Researcher: A cysteine of the redox-active pair lies at the binding site on our target, a thioredoxin from Bacteroidota.

The target sequence is: MSSFKELTNSDTPVLIDFFATWCGPCQTMMPVLEQLKEDLGDQVRILKIDVDKNKALATKFSIRGVPAFLIFKNGKQVWKGAGVQPLHELKAQIEKAS

The starting minibinder, 67 residues long, is: QREKLDAFFAGIIFEDDERAARRLWRRAIRELGVSPEDVARYVAENPREFYYSKYRNPEKVLALLAQ

Predicted structure:
Amino acid sequence: MSSFKELTNSDTPVLIDFFATWCGPCQTMMPVLEQLKEDLGDQVRILKIDVDKNKALATKFSIRGVPAFLIFKNGKQVWKGAGVQPLHELKAQIEKAS
Amino acid sequence: QREKLDAFFAGIIFEDDERAARRLWRRAIRELGVSPEDVARYVAENPREFYYSKYRNPEKVLALLAQ
């Protein structure tokens, strides 16, 4: 089982989707992230973290509402986005971190 | 069965990598004694917790487990 530290210590940018099962807007991000992965393939890794089941991580990164997104590269947070994000913004930020 | 799977997946960070997903599902089967069909149905029914456009069809999950 890989830890958060191990998963985010990646030369490939890691997009983290903090979600909750009760979160309607989080559902609207599902097709966006699917298209993102289709478009970028191995240029991105996507992690999904349920904030209700991972409260320590949510607190650590000051996740105050969902959805929320972080991008990590080589163990370092390089971007944070609060709320729903359009595909072009996620794609641009991942390409910038690449 | 559902309760066991809910507890097993409760603290998991879900990856979009198919090999990682398959390892996670095989661990669930091994540790909980549930069937591959139970896991496949669970994954298909809980799309918000998984990288799931691929996995809405339980037969896709079963095919990956068979590799």
């Amino acid at each position: 089982m890989s830890s958060f530290k191990e998963l985010t210590n990646s030369d490939t940018p890691v997009l983290i989707d903090f979600f909750a099962t009760w979160c309607g807007p989080c559902q609207t991000m599902m097709p966006v992230l699917e298209q993102l992965k289709e478009d970028l393939g191995d240029q991105v890794r996507i992690l999904k973290i349920d904030v209700d089941k991972n409260k320590a991580l949510a607190t650590k990164f000051s996740i105050r509402g969902v959805p929320a997104f972080l991008i990590f590269k080589n163990g370092k947070q390089v971007w944070k986005g609060a709320g729903v994000q359009p595909l072009h913004e996620l794609k641009a930020q991942i390409e910038k971190a690449s | 069965q559902r309760e066991k799977l809910d507890a097993f997946f409760a603290g998991i960070i879900f990856e979009d990598d198919e090999r990682a997903a398959r390892r996670l599902w095989r661990r669930a089967i091994r540790e909980l004694g549930v069937s591959p069909e139970d896991v496949a149905r669970y994954v298909a029914e809980n799309p918000r917790e998984f990288y799931y456009s691929k996995y809405r069809n339980p037969e896709k999950v079963l095919a990956l487990l068979a590799q």

Modeller: Every structure and outcome here is a computed prediction, untested by experiment.

Researcher: Binder Arg27, in helix 2, rests against target Met1. What does Arg27 to Leu do?

Modeller: The variant underperforms the starting design, our initial template, in silico. It has no reliable bound pose, so the cause is unclear.

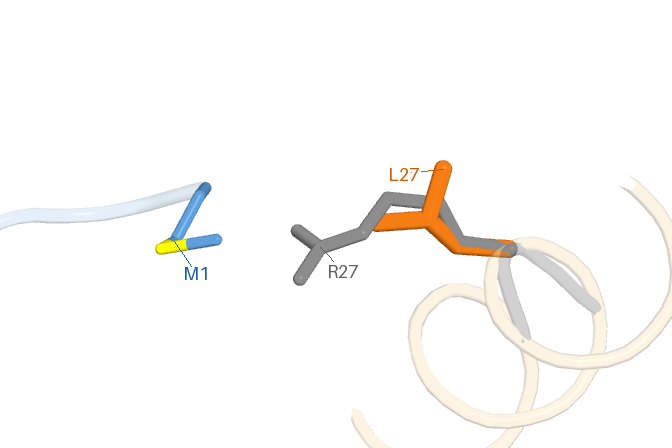
Arg27 to Leu near target Met1, overlaid on the template pose, with the old side chain gray, the new orange and target residues blue. Throughout, dashed lines are the polar contacts of just the one model drawn; some don't hold up in repeat predictions, and the text doesn't count them.

Researcher: What about Ala10 to Gln, Glu15 to Gln, Arg48 to Asp and Tyr52 to Ile?

Modeller: Ala10 grazes target Lys53, Glu15 contacts target Leu7 and Leu47, Arg48 meets target Thr21 and Gln27, and Tyr52 covers target Met30 and Glu34. The predicted effect is negative. No dependable pose emerges, and no single mutation can be blamed.

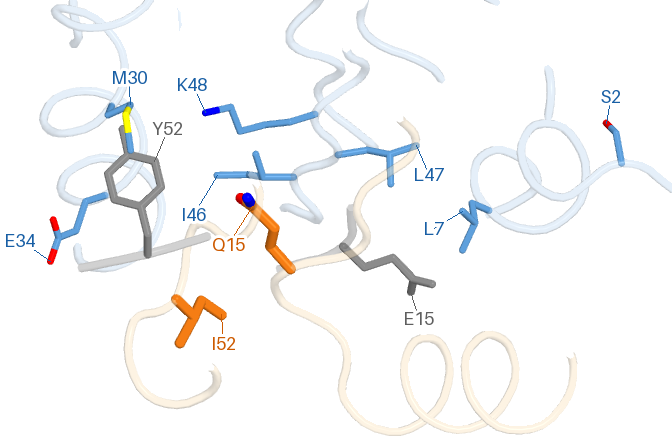
Glu15 to Gln and Tyr52 to Ile, with target Leu7, Met30, Glu34 and Leu47.

Researcher: And Phe14 to Ala, Arg27 to Leu, Glu49 to Asn and Tyr51 to His?

Modeller: Phe14 pairs backbones with target Lys48, Arg27 touches target Met1, Glu49 sits near the like-charged target Asp50, and Tyr51 leans on target Lys37. This variant is predicted to bind worse, with uncertain placement. Any relief of charge repulsion is apparently outweighed.

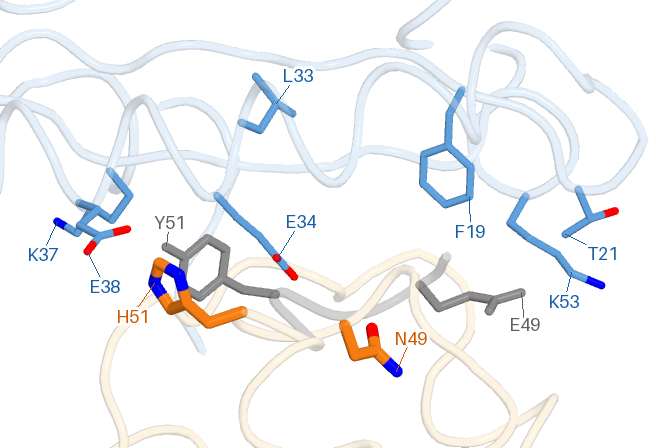
Tyr51 to His and Glu49 to Asn, with target Phe19, Lys37 and Lys53.

Researcher: Phe14 bonds to target Lys48 through its backbone. How does Phe14 to Asp fare alone?

Modeller: It underperforms in silico, without a settled pose. Aspartate generally favors extended strands less, which might disturb that pairing.

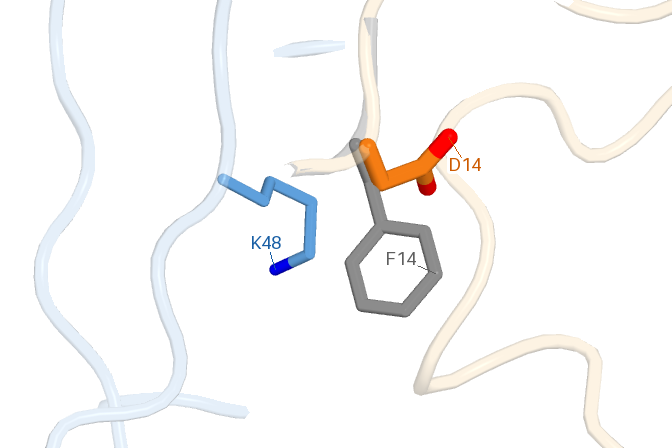
Phe14 to Asp beside target Lys48.

Researcher: Take Ala10 to Gly, Gly11 to Glu, Arg48 to Gly and Ser53 to Tyr.

Modeller: Ala10 and Gly11 brush target Lys53, Arg48 hydrogen-bonds to the backbone of target Thr21, and Ser53's backbone bonds to target Glu34. Together their replacements have a negative predicted effect. New glycines may loosen the loops, but there is no trustworthy pose to check.

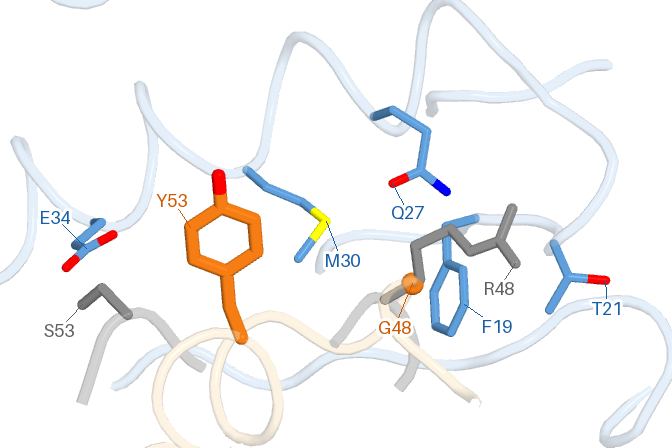
Arg48 to Gly and Ser53 to Tyr, with target Thr21, Gln27 and Glu34.

Researcher: Suppose Ala10 to Gly and Arg48 to Gly come with Glu15 to Asp and Asp16 to Leu.

Modeller: Glu15 lies against target Leu7 and Leu47, while Asp16 pairs backbones with target Ile46 and forms a salt bridge with target Lys37. The combination is predicted to bind worse. Its placement is unresolved, and the four effects cannot be separated.

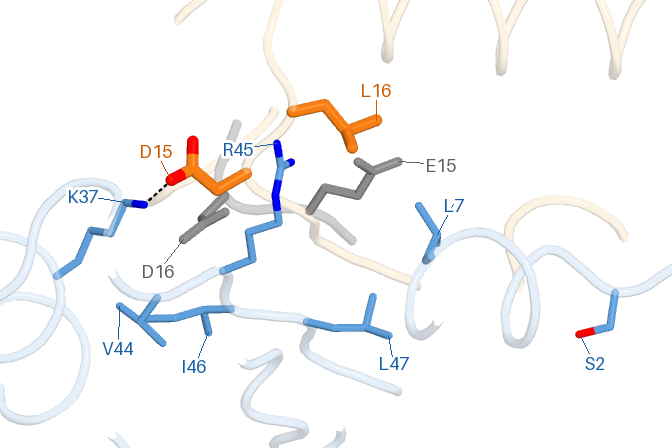
Glu15 to Asp and Asp16 to Leu, with target Leu7, Lys37, Ile46 and Leu47.

Researcher: What happens with Ile13 to Trp?

Modeller: Ile13 nestles among target Phe4, Leu7, Leu47 and Ile49. Tryptophan underperforms in silico and yields no reliable pose. Its broad ring is probably too large for this hydrophobic pocket.

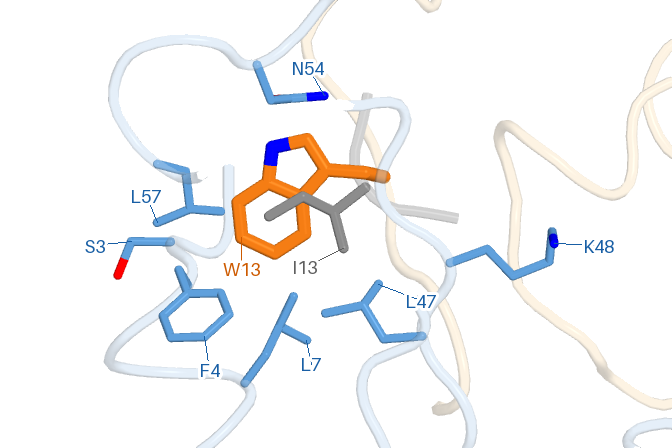
Ile13 to Trp, with target Phe4, Leu7 and Leu47.

Researcher: And Ala10 to Tyr, where alanine only skims target Lys53?

Modeller: The predicted effect is negative. The pose is uncertain, and so faint an original contact offers no explanation.

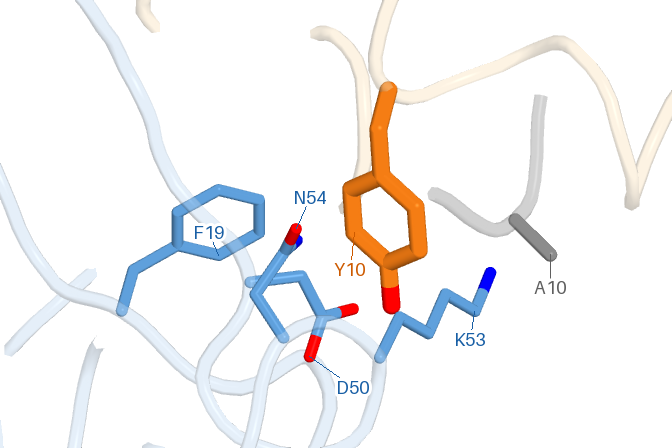
Ala10 to Tyr overlaid on the template pose, near target Phe19, Asp50 and Lys53.

Researcher: Tyr52 lies against target Met30 and Glu34. What does Tyr52 to Pro do?

Modeller: It outperforms the template by a wide margin in silico and replaces it. Pro52 contacts target Glu34, and binder Tyr51 gains contact with target Lys48. Position 52 begins helix 4, where proline's rigid ring is well suited, so it may steady the local backbone.

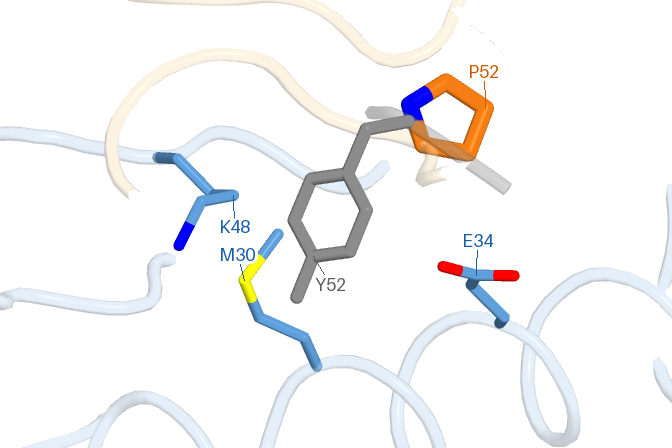
Tyr52 to Pro, with target Met30, Glu34 and Lys48.

Researcher: On that template, consider Ala10 to Asp, Gly11 to Leu, Ile13 to Arg and Pro52 to Tyr.

Modeller: Ala10 and Gly11 graze target Lys53, Ile13 fills the hydrophobic pocket, and Pro52 touches target Glu34. The variant is predicted to bind far worse and lacks a credible pose. Burying a charge and undoing the proline are both plausible causes.

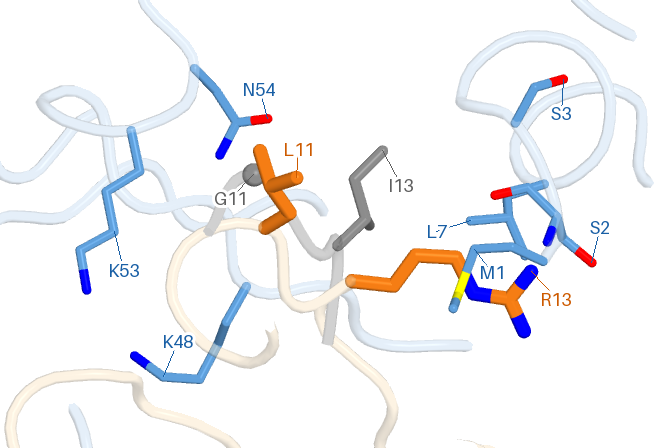
Ile13 to Arg and Gly11 to Leu overlaid on the template pose, with target Leu7, Lys53 and Asn54.

Researcher: What about Arg48 to Leu?

Modeller: Arg48 bonds to the backbone of target Thr21 and lies along target Gln27. The predicted effect is strongly negative, with no dependable pose. Leucine's side chain cannot make that hydrogen bond, and in this template nothing seems to compensate.

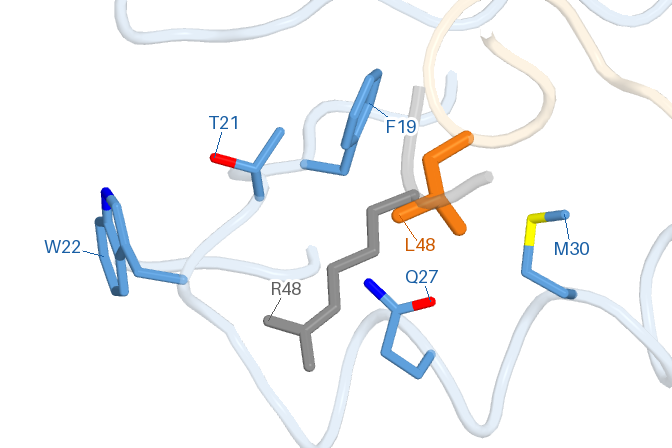
Arg48 to Leu, with target Phe19, Thr21, Gln27 and Met30.

Researcher: How about Leu24 to Val, Arg27 to Glu, Glu49 to Gln and Ser53 to Thr?

Modeller: Leu24 has no lasting target contact, Arg27 touches target Met1, and Ser53 bonds to target Glu34. Glu49 now contacts target Phe19 and Thr21 and forms a salt bridge with target Lys53. In silico, the variant underperforms badly. Val24, Glu27 and binder Phe8 all meet target Met1, and Thr53 keeps the hydrogen bonds, but neutral Gln49 only brushes its partners. The lost salt bridge may contribute.

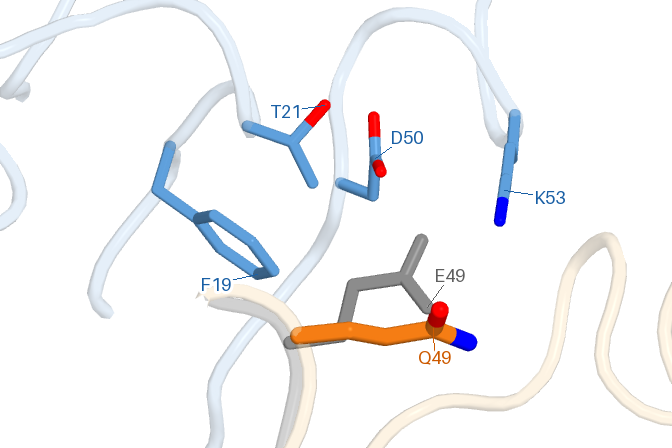
Glu49 to Gln, with target Phe19, Thr21, Asp50 and Lys53.

Researcher: Arg56, in helix 4, only grazes target Met30. What follows from Arg56 to Phe?

Modeller: It is predicted to bind much worse, with no reliable placement. The contacts do not explain why.

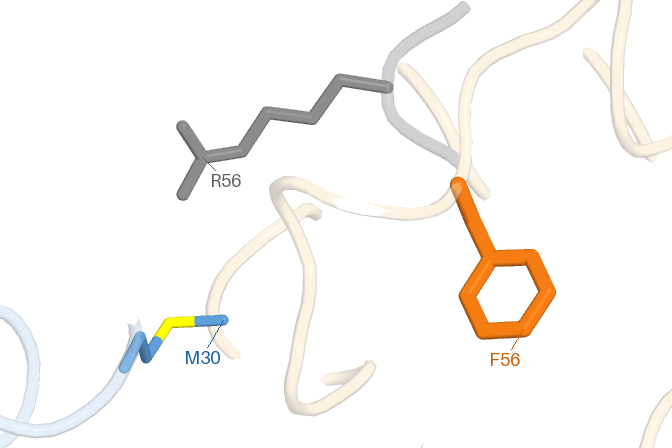
Arg56 to Phe overlaid on the template pose, beside target Met30.

Researcher: And Ile12 to Tyr, Ile13 to Gln, Pro47 to Leu and Arg48 to Lys?

Modeller: Ile12 touches target Met1, Ile13 occupies the pocket, Pro47 skims target Gln27 and Met30, and Arg48 bonds to target Thr21. The predicted effect is sharply negative, and the pose unresolved. Polar glutamine in a hydrophobic pocket is one suspect among four.

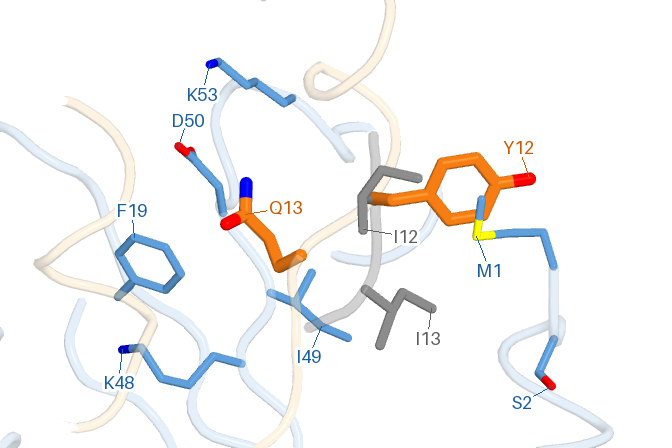
Ile13 to Gln and Ile12 to Tyr overlaid on the template pose, with target Met1 and Ile49.

Researcher: What about Phe14 to Thr, Asp16 to Trp, Ala21 to Leu and Arg48 to Leu?

Modeller: Phe14 pairs with target Lys48, Asp16 contacts target Lys37, Arg45 and Ile46, Ala21 has no lasting contact, and Arg48 meets target Thr21 and Gln27. This variant greatly outperforms the template in silico, so all four mutations carry forward.

Thr14 and Trp16 keep the backbone pairing, while Leu21 still makes no steady contact. Trp16 lies against target Met30, Leu33, Glu34, Ile46 and Lys48. Leu48 meets target Phe19, Cys26, Gln27 and Met30, and its backbone bonds to target Lys48. Binder Gly11 gains a backbone bond with target Lys53, Ile13 reaches target Leu57, and Glu15 trades target Leu7 for Arg45.

Since Arg48 to Leu is harmful alone, context evidently matters. Trp16 and Leu48 may jointly cover the hydrophobic surface around target Met30.

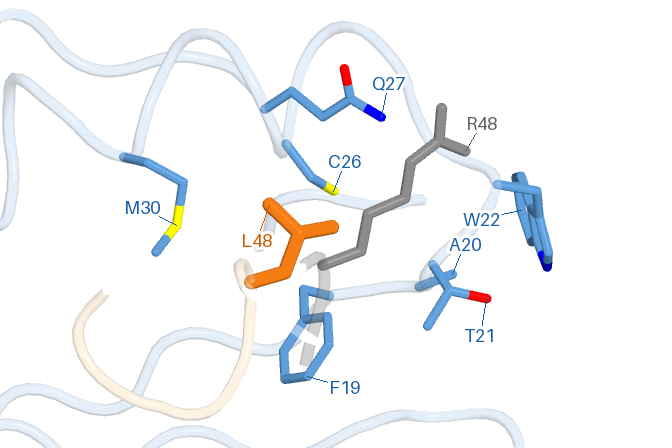
Arg48 to Leu, with target Phe19, Cys26, Gln27 and Met30.

Researcher: With Trp16 lying between target Met30 and Ile46, what does Trp16 to Met do?

Modeller: The variant is predicted to bind far worse. Met16 keeps the other contacts but misses target Met30. Gly11 loses its bond to target Lys53, and Ile13 no longer reaches target Leu57. This single mutation suggests that the broad, rigid ring helps seat the whole loop.

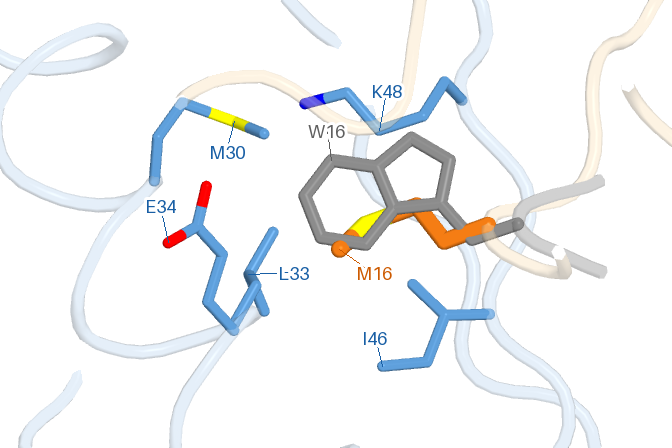
Trp16 to Met, with target Met30, Leu33, Glu34, Ile46 and Lys48.

Researcher: Consider Gly11 to Leu, Thr14 to Phe, Trp16 to Leu and Leu48 to Gly.

Modeller: The first three pair backbones with target Lys53, Lys48 and Ile46, respectively, and Leu48 covers the patch by target Cys26. The variant underperforms heavily in silico. The pose shifts, those three pairings vanish, Gly48 merely brushes target Met30, and Glu49 loses its salt bridge. Smaller side chains at 16 and 48 may no longer hold the loops in place.

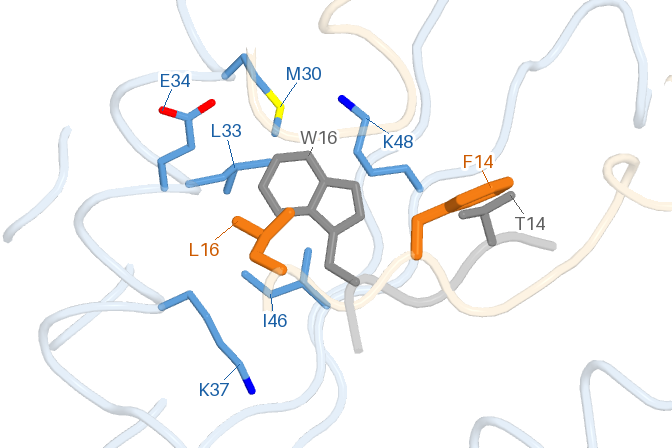
Trp16 to Leu and Thr14 to Phe, with target Met30, Leu33, Ile46 and Lys48.

Researcher: And Gly11 to Asp, Thr14 to Tyr, Glu15 to Val and Glu49 to Tyr?

Modeller: Gly11 and Thr14 supply backbone bonds, while Glu15 and Glu49 form salt bridges with target Arg45 and Lys53, respectively. The predicted effect is strongly negative. Tyr14 hydrogen-bonds to target Lys53, Tyr49 to target Asp50, and Val15 reaches target Leu7. However, both salt bridges and Gly11's bond disappear, which probably outweighs those gains.

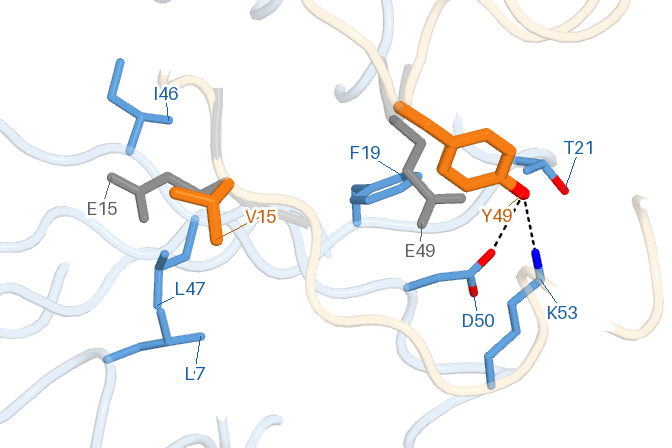
Glu15 to Val and Glu49 to Tyr, with target Leu7, Phe19, Leu47, Asp50 and Lys53.

Researcher: Ser53 touches target Glu34 and bonds to it through the backbone. How does Ser53 to Tyr fare?

Modeller: It is predicted to bind much worse. Tyr53 keeps both interactions and adds target Pro31, so the contacts do not account for the drop.

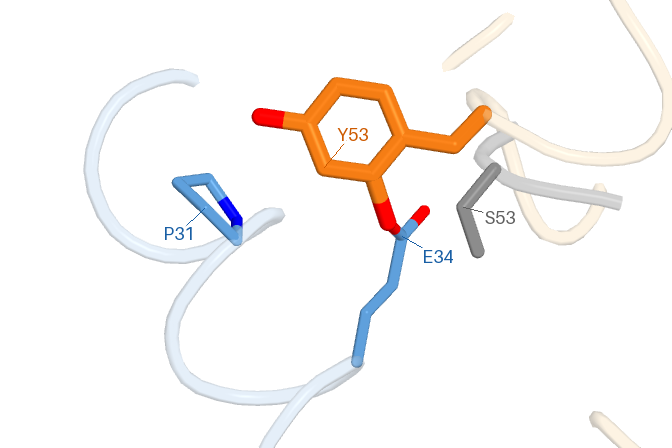
Ser53 to Tyr, with target Pro31 and Glu34.

Researcher: Which design comes out best overall?

Modeller: The one carrying Phe14 to Thr, Asp16 to Trp, Ala21 to Leu, Arg48 to Leu and Tyr52 to Pro. It is predicted to bind far better than the start, with a confidently modelled interface.

Its sequence is: QREKLDAFFAGIITEWDERALRRLWRRAIRELGVSPEDVARYVAENPLEFYPSKYRNPEKVLALLAQ

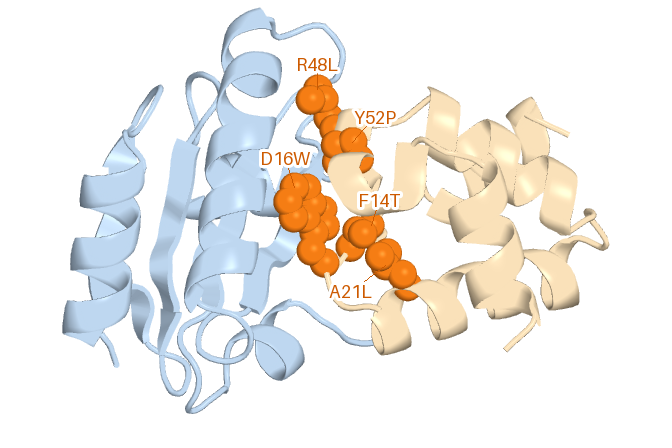
The whole final complex, with the target pale blue, the binder pale orange and side chains that differ from the start as orange spheres.

Researcher: So what does this target want from a binder?

Modeller: The predictions favor a loop whose backbone pairs with target Lys53, Lys48 and Ile46, here through Gly11, Thr14 and Trp16. They favor a medium-sized aliphatic residue at binder position 13 for the pocket by target Phe4, and a large aromatic at 16 reaching target Met30. Leucine at 48 suits the patch by target Cys26, though it is favored only alongside its companion mutations. Around these, they favor glutamates at 15 and 49 facing target Arg45 and Lys53, and proline at 52 followed by a small serine against target Glu34.

They argue against tryptophan at 13, smaller side chains at 16, and tyrosine at 53. In earlier templates, aromatics at 10 or 56, aspartate at 14 and leucine at 27 are also disfavored. Polar residues at 13, replacing Gly11 and neutralizing the two glutamates look worth avoiding too, though that evidence comes only from combined mutations.